# Mutating a minibinder against a KTSC domain-containing protein

The target is a KTSC domain-containing protein from Eubacteriales.

Target sequence: MISLNLTNVKDFMSHLLLSETFDNFYFIEGEIVTFNTFTIDGYIQKDFFDSDAELTEYSYWKNLREYCFSLIRGKRTPLSFRLVFSLSRENMERTVRKSTPSLNPDDVQGLYLNIRYDGSHLACVTGTSFKTFSLDKSLEHAWDDMVKKFLKQKKIEFEEE

Starting binder sequence: GKTRAERQREEREQSFQQIYFQTKDRLREKKDFSPRDRRMLRAFEEFEDFYRQAMRHLPFAGYYDSLSPERRQRLESLLEELRELLQ

A model of the two together, with the target as the first chain:
């Protein structure tokens, strides 16, 4: 697990809400606090659809970004928000096979990216969860490094905590 | 490197996230709730309040230390119960 201070808040918010930077992550859940508390669950409601044959477990950020933008945009900043992203299943499986080939991807709960804003500071905190207890740190370290590389590639400013 | 205390805090925070999503996903899959499933739901609903507060706290590592002894004991009791029920 690593915690990254996102030092250029305005630039990051543009990446989050106004560009495709995060569009291919799953959106797991979020909470946006303005004059009300808004909660968003990214879990796909399969009963809404006639068939689940091509449904993902969670929505992609690209499908939710405009709604979250509508809650955040305007003259007043939110009091706080938290957004939980994860790698898509396909990208998680690819990561496991590349970095930790002895690990069965089916044992991974998720590779998470937590975005937190408290009204002043913006942070990105990584998470690595398994479906069963694991002492292996290889996937966690690989994910932490991937997140730093991703932010650098996108020219998103951060300081390691 | 990280100290032993820092590593223990990180492991505790990862355990929070793991139990939260693992339990949430398990409960989503159920159509009919057994008595065991209802115990899990009740414990999860209370744990969820702790988790949401923890996720808003910056730095995240300070949340656990900010709890009263009674709330800390309650949180640890909930985590232990959820680990048992997830087995």

Every structure described here, and every gain, loss or lack of change in binding, is computed rather than measured.

## 1. What happens on mutating binder phenylalanine 21 to tyrosine and arginine 28 to glutamate?

The candidate is predicted to bind much more weakly than the starting design, which remains the template. In helix 1, Phe21 rests against target Ile28, Glu29, Val84 and Tyr112, while Arg28 forms a salt bridge with target Asp41 and contacts Tyr43 and Tyr58. The mutant cannot be placed reliably. A buried hydroxyl or repulsion from target Asp41 could each be responsible.

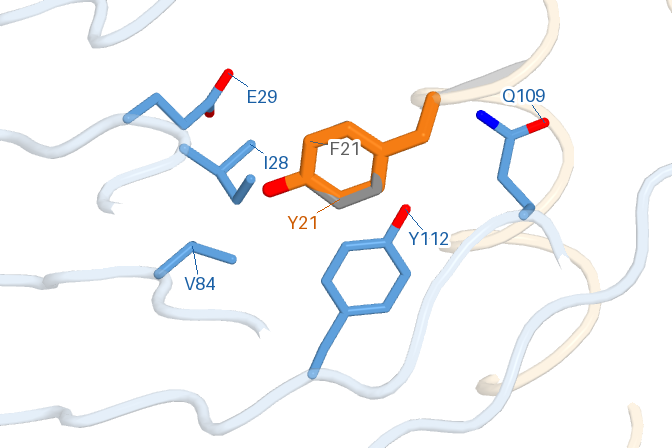
Phenylalanine 21 (gray) to tyrosine (orange), overlaid on the template's pose, with target Ile28, Glu29, Val84 and Tyr112 in blue. These views use one predicted model apiece and draw its polar contacts as dashes; a bond that most other predictions lack is treated as absent in the text.

## 2. How does mutating binder glutamine 17 to leucine affect the complex?

The calculation strongly disfavors it. Gln17, in helix 1, hydrogen bonds to target Asn114. Leucine has no polar group to offer there, and no dependable binding arrangement emerges.

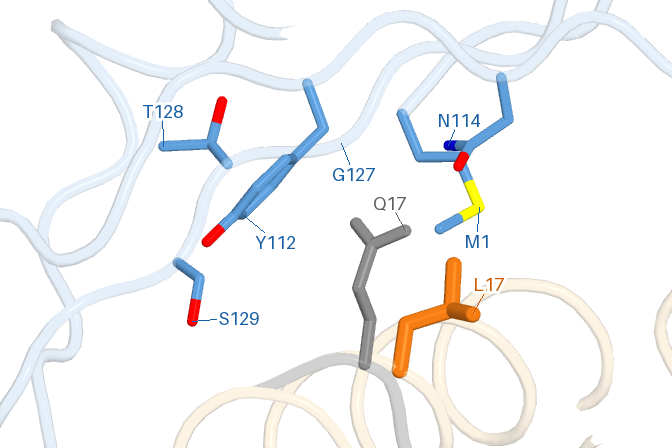
Glutamine 17 to leucine, with target Met1, Tyr112 and Asn114.

## 3. What about binder glutamine 17 to tyrosine with lysine 24 to asparagine?

This is a far poorer predicted binder. The pair replaces the helix 1 side chains that hydrogen bond to target Asn114 and form a salt bridge with target Glu29, respectively. The candidate's position on the target is uncertain, and neither mutation can be blamed individually.

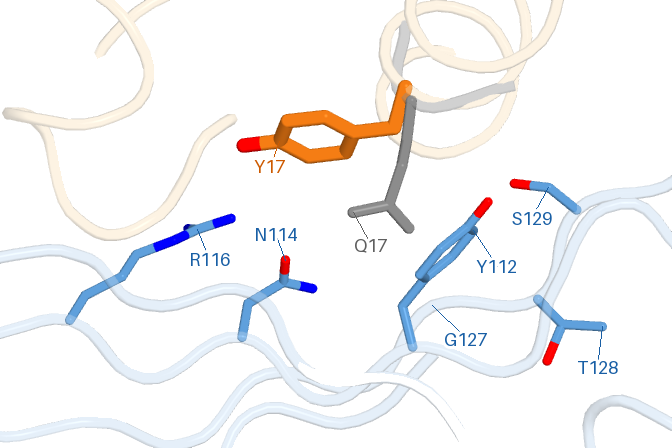
Glutamine 17 to tyrosine, overlaid on the template's pose, with target Tyr112, Asn114 and Arg116.

## 4. What follows from mutating binder glutamate 10 to isoleucine?

The mutation is predicted to be beneficial, and this candidate becomes the template. Either side chain reaches from helix 1 to target Met1, but nonpolar isoleucine plausibly suits methionine better than a carboxylate does. Elsewhere, binder Met55 gains contact with target Arg82.

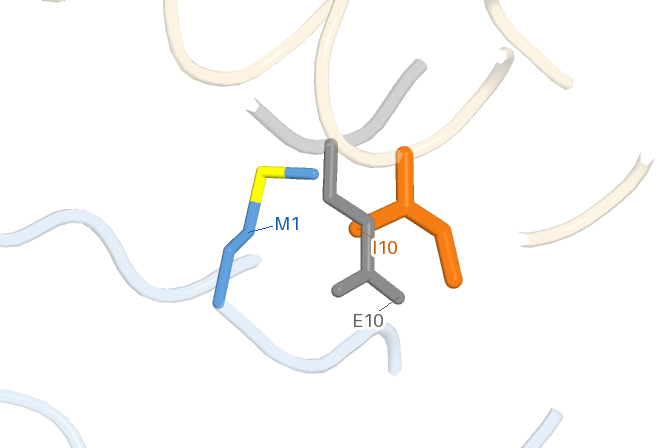
Glutamate 10 to isoleucine, with target Met1.

## 5. How does binder glutamate 29 to lysine fare?

The candidate is predicted to bind more tightly, so Lys29 joins Ile10 in the template. The original helix 1 glutamate has no lasting partner, whereas lysine forms a salt bridge with target Glu57, suggesting that positive charge suits this spot. Target Met1 now touches binder Gln17 instead of Ile10, and binder Asp25 loses its hydrogen bond to target Tyr58.

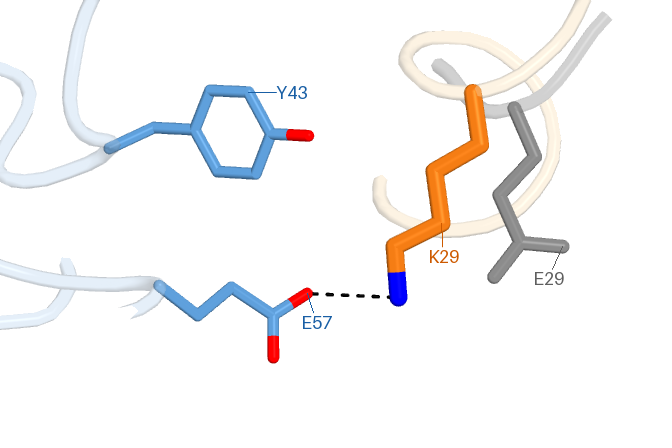
Glutamate 29 to lysine, with target Tyr43 and Glu57.

## 6. What does mutating binder aspartate 25 to phenylalanine do?

It is predicted to be roughly neutral and is not kept. Asp25, in helix 1, hydrogen bonds to target Gln109 but lies near the like charge of Glu57. Phenylalanine still touches target Gln109, and relief from repulsion may offset the lost bond. Other contacts also shift: binder Gln18 gains a hydrogen bond to the backbone of target Thr128, while binder Gln17 loses its bond to target Asn114.

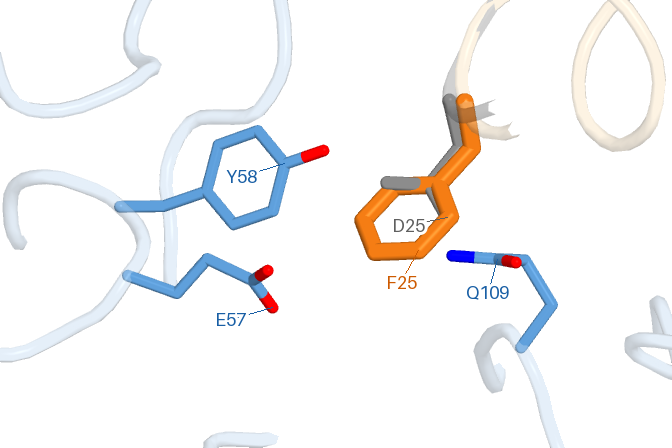
Aspartate 25 to phenylalanine, with target Glu57, Tyr58 and Gln109.

## 7. What is the effect of binder leucine 58 to proline?

This mutation is predicted to destabilize the complex. Leu58, in the loop after helix 2, nestles against target Arg116, Asp118, His121 and Ala123. Of these, the shorter proline reaches only Asp118, so lost packing may contribute.

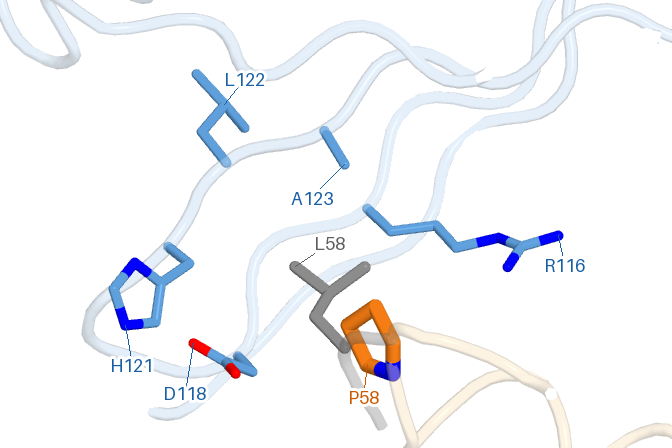
Leucine 58 to proline, with target Arg116, Asp118, His121 and Ala123.

## 8. How do binder phenylalanine 21 to tryptophan and arginine 26 to tyrosine fare together?

Weaker binding is predicted for this helix 1 pair. Trp21 keeps the template's contact with target Val84 and Tyr112 and extends to Ile28 and Glu29. Binder Arg26 only grazes target Lys131, and Tyr26 finds no stable partner. These contacts do not explain the decline or single out either mutation.

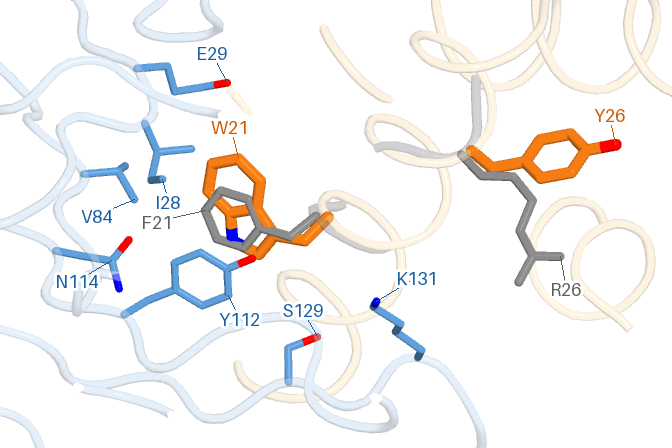
Phenylalanine 21 to tryptophan and arginine 26 to tyrosine, with target Ile28, Val84, Tyr112 and Lys131.

## 9. What comes of mutating binder methionine 55 to glutamine?

The result is a poorer predicted binder. Met55, in helix 2, lies against target Arg82 and Arg116. Glutamine still meets Arg82 but trades packing against Arg116 for a hydrogen bond. Arginine has a long hydrocarbon stem, and a nonpolar partner may be worth more here than a polar bond.

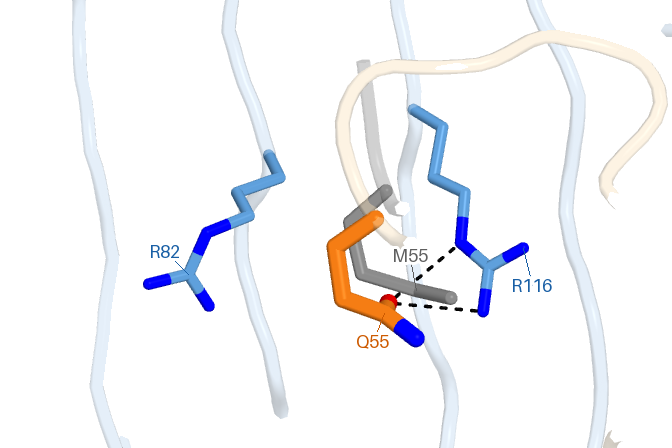
Methionine 55 to glutamine, with target Arg82 and Arg116.

## 10. What about binder lysine 29 to tyrosine with arginine 52 to lysine?

The pair is disfavored by the calculation. In helix 1, Tyr29 leans on target Tyr43 and replaces the salt bridge to Glu57 with a hydrogen bond. In helix 2, Arg52 only brushes target Glu31 and Arg82, whereas lysine brings its charge close to that arginine. Either electrostatic change could be costly.

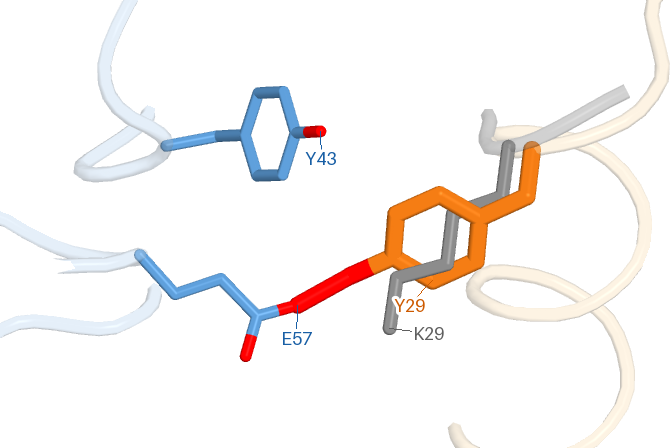
Lysine 29 to tyrosine, with target Tyr43 and Glu57.

## 11. How does the complex respond to binder glutamine 17 to phenylalanine?

The mutation is predicted to destabilize it greatly. Gln17 touches target Met1 and hydrogen bonds to Asn114, while phenylalanine merely skims target Arg116. A rigid, nonpolar ring seems ill suited to this part of helix 1.

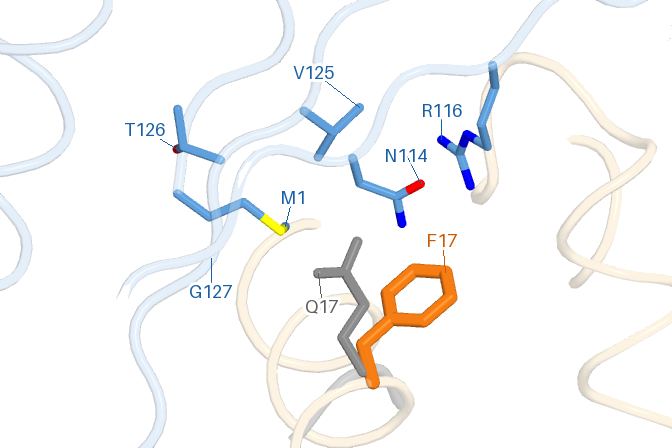
Glutamine 17 to phenylalanine, with target Met1, Asn114 and Arg116.

## 12. What happens with binder glutamine 17 to histidine?

This candidate is predicted to bind more weakly. Histidine makes only glancing contact with target Met1 and Asn114, and gains elsewhere, including a salt bridge from binder Arg52 to target Glu31, apparently do not compensate. Its polarity may explain why it costs less than leucine or phenylalanine.

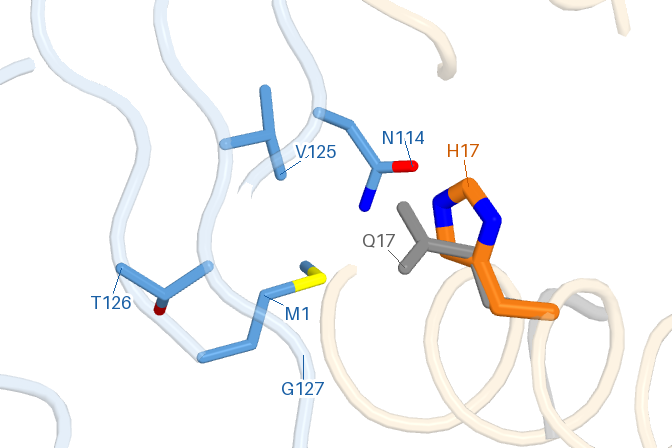
Glutamine 17 to histidine, with target Met1, Asn114 and Thr126.

## 13. What results from binder glutamine 14 to serine with leucine 58 to proline?

The calculation favors the pair, and both mutations enter the template. In helix 1, Ser14 keeps contact with target Met1 but gives up glutamine's hydrogen bond to Glu140. Binder Pro58 loses most of leucine's packing, yet the neighboring loop residues engage target Arg116: His57 through a backbone hydrogen bond and Pro59 through packing. Binder Phe21 also regains contact with target Glu29.

Proline alone is disfavored on the same template in candidate 7, so serine appears to make the difference, perhaps by letting the binder settle differently. Serine without proline is untested.

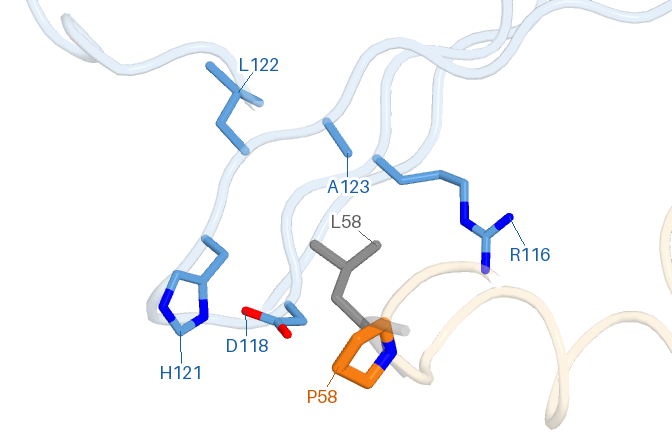
Leucine 58 to proline, with target Arg116, Asp118, His121 and Ala123.

## 14. How does binder methionine 55 to glutamine fare on this template?

It is predicted to be deleterious. Here Met55 rests against target Arg82 and Arg116 and bonds to the latter through its backbone. Glutamine hydrogen bonds to that arginine without packing against it, and the backbone bond from binder His57 disappears. As in candidate 9, methionine seems the better fit.

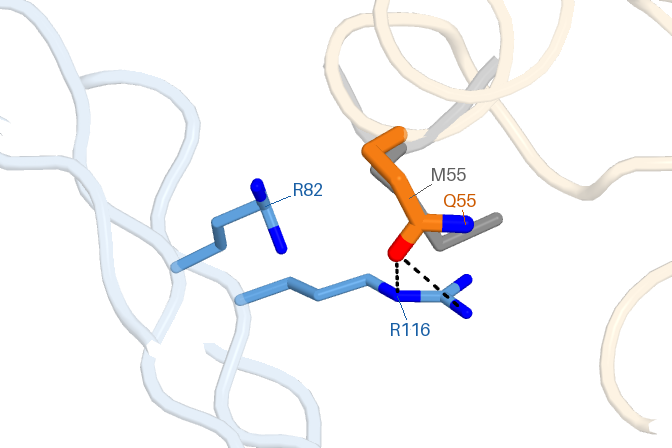
Methionine 55 to glutamine, with target Arg82 and Arg116.

## 15. What does binder glutamine 17 to leucine do on this template?

Much weaker binding is predicted. Gln17 packs against target Met1, whereas leucine scarcely reaches Met1 or Asn114. Binder His57 and Pro59 also lose their hold on target Arg116. This template already lacks the hydrogen bond to target Asn114, so glutamine's shape and polarity probably matter beyond that bond.

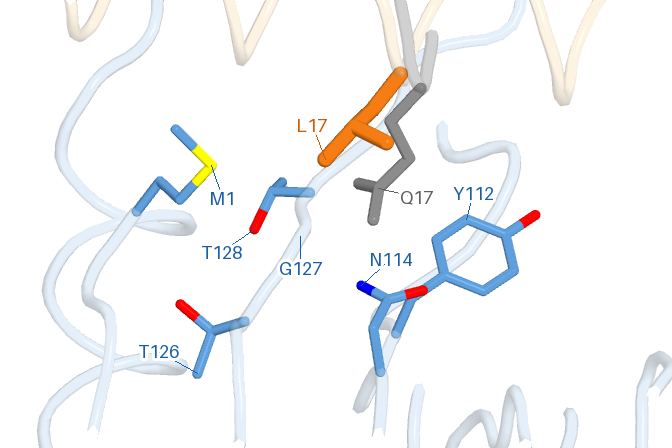
Glutamine 17 to leucine, with target Met1, Tyr112 and Asn114.

## 16. What is the effect of binder aspartate 32 to asparagine?

The mutation is predicted to be strongly deleterious. Neither side chain at this loop position keeps contact with the target, so direct contacts offer no explanation. Binder Gln17, Phe21 and His57 lose interactions with target Met1, Glu29 and Arg116, respectively, which may reflect a change in the binder's shape or charge.

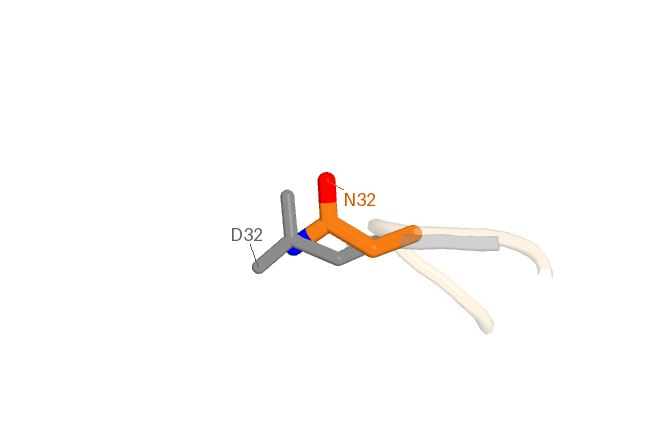
Aspartate 32 to asparagine, with no target residue near enough to draw.

## 17. What about binder methionine 55 to glutamine with arginine 83 to alanine?

Together they give a much poorer predicted binder. Gln55 still contacts target Arg82 and Arg116, but shortening Arg83 in helix 3 removes its packing against target Phe133. Binder Phe21 also loses contact with target Ile28 and Glu29. Glutamine alone costs less in candidate 14, suggesting that Arg83 contributes.

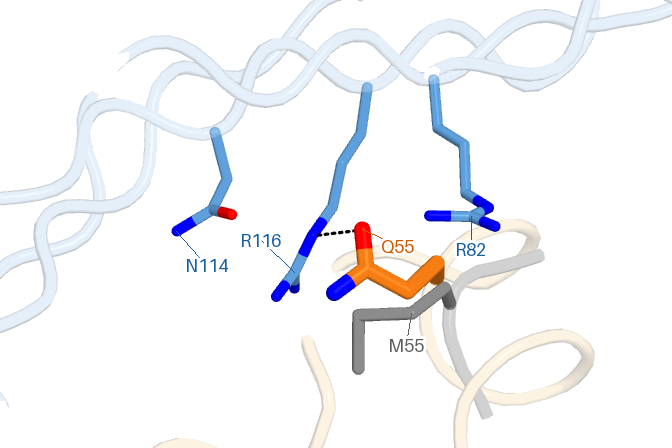
Methionine 55 to glutamine, with target Arg82, Asn114 and Arg116.

## 18. How do binder lysine 2 to leucine and glutamine 17 to leucine fare together?

The calculation heavily disfavors them. In the template, Lys2 in the opening loop hydrogen bonds to the backbone of target Glu161, and binder Gln17 touches target Met1. The candidate has no trustworthy placement. Leu17 alone is already strongly disfavored, so the effect of Leu2 remains unclear.

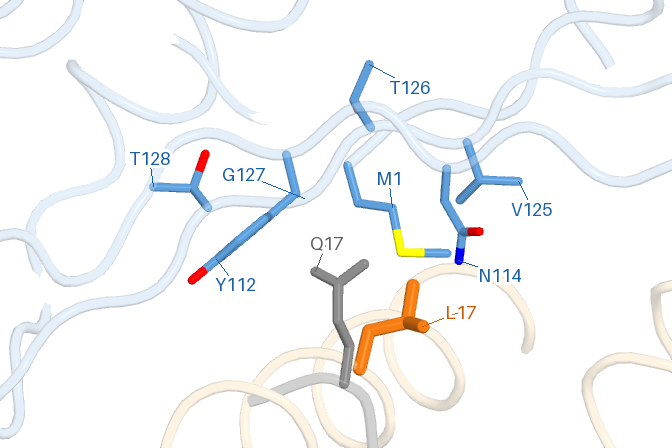
Glutamine 17 to leucine, with target Met1, Asn114 and Val125.

## The resulting design and what the predictions favor

Candidate 13 is the best overall and is predicted to bind much more tightly than the start. It carries glutamate 10 to isoleucine, glutamine 14 to serine, glutamate 29 to lysine and leucine 58 to proline.

Final sequence: GKTRAERQRIERESSFQQIYFQTKDRLRKKKDFSPRDRRMLRAFEEFEDFYRQAMRHPPFAGYYDSLSPERRQRLESLLEELRELLQ

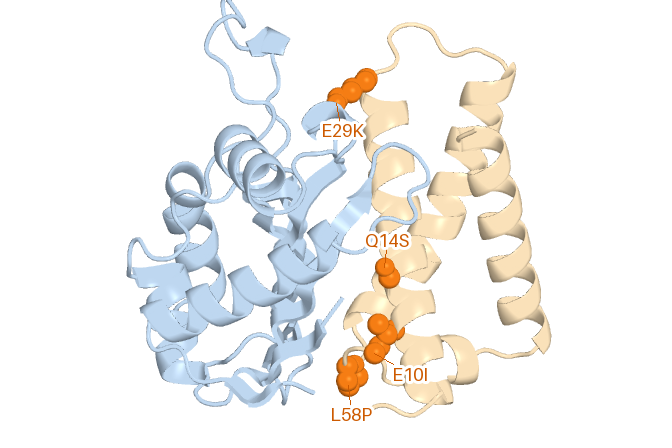
The final complex, with the target pale blue, the binder pale orange and side chains that differ from the start as orange spheres.

Along binder helix 1, the predictions favor a flexible, polar glutamine at 17 and a positive charge at 29 facing target Glu57. Isoleucine is favored at 10, although its contact with target Met1 does not persist. Binder Phe21 covers a largely nonpolar patch around target Val84 and Tyr112, while binder Lys24 and Arg28 pair with target Glu29 and Asp41. These look worth keeping, though each is mutated only alongside another residue.

Around target Arg116, the predictions favor nonpolar methionine at binder position 55 and a following loop that offers backbone hydrogen bonding, with Pro58 favored only in the company of Ser14. They argue against leucine or rings at binder position 17, glutamine at 55, asparagine in place of Asp32 and, less certainly, trimming Arg83 away from target Phe133.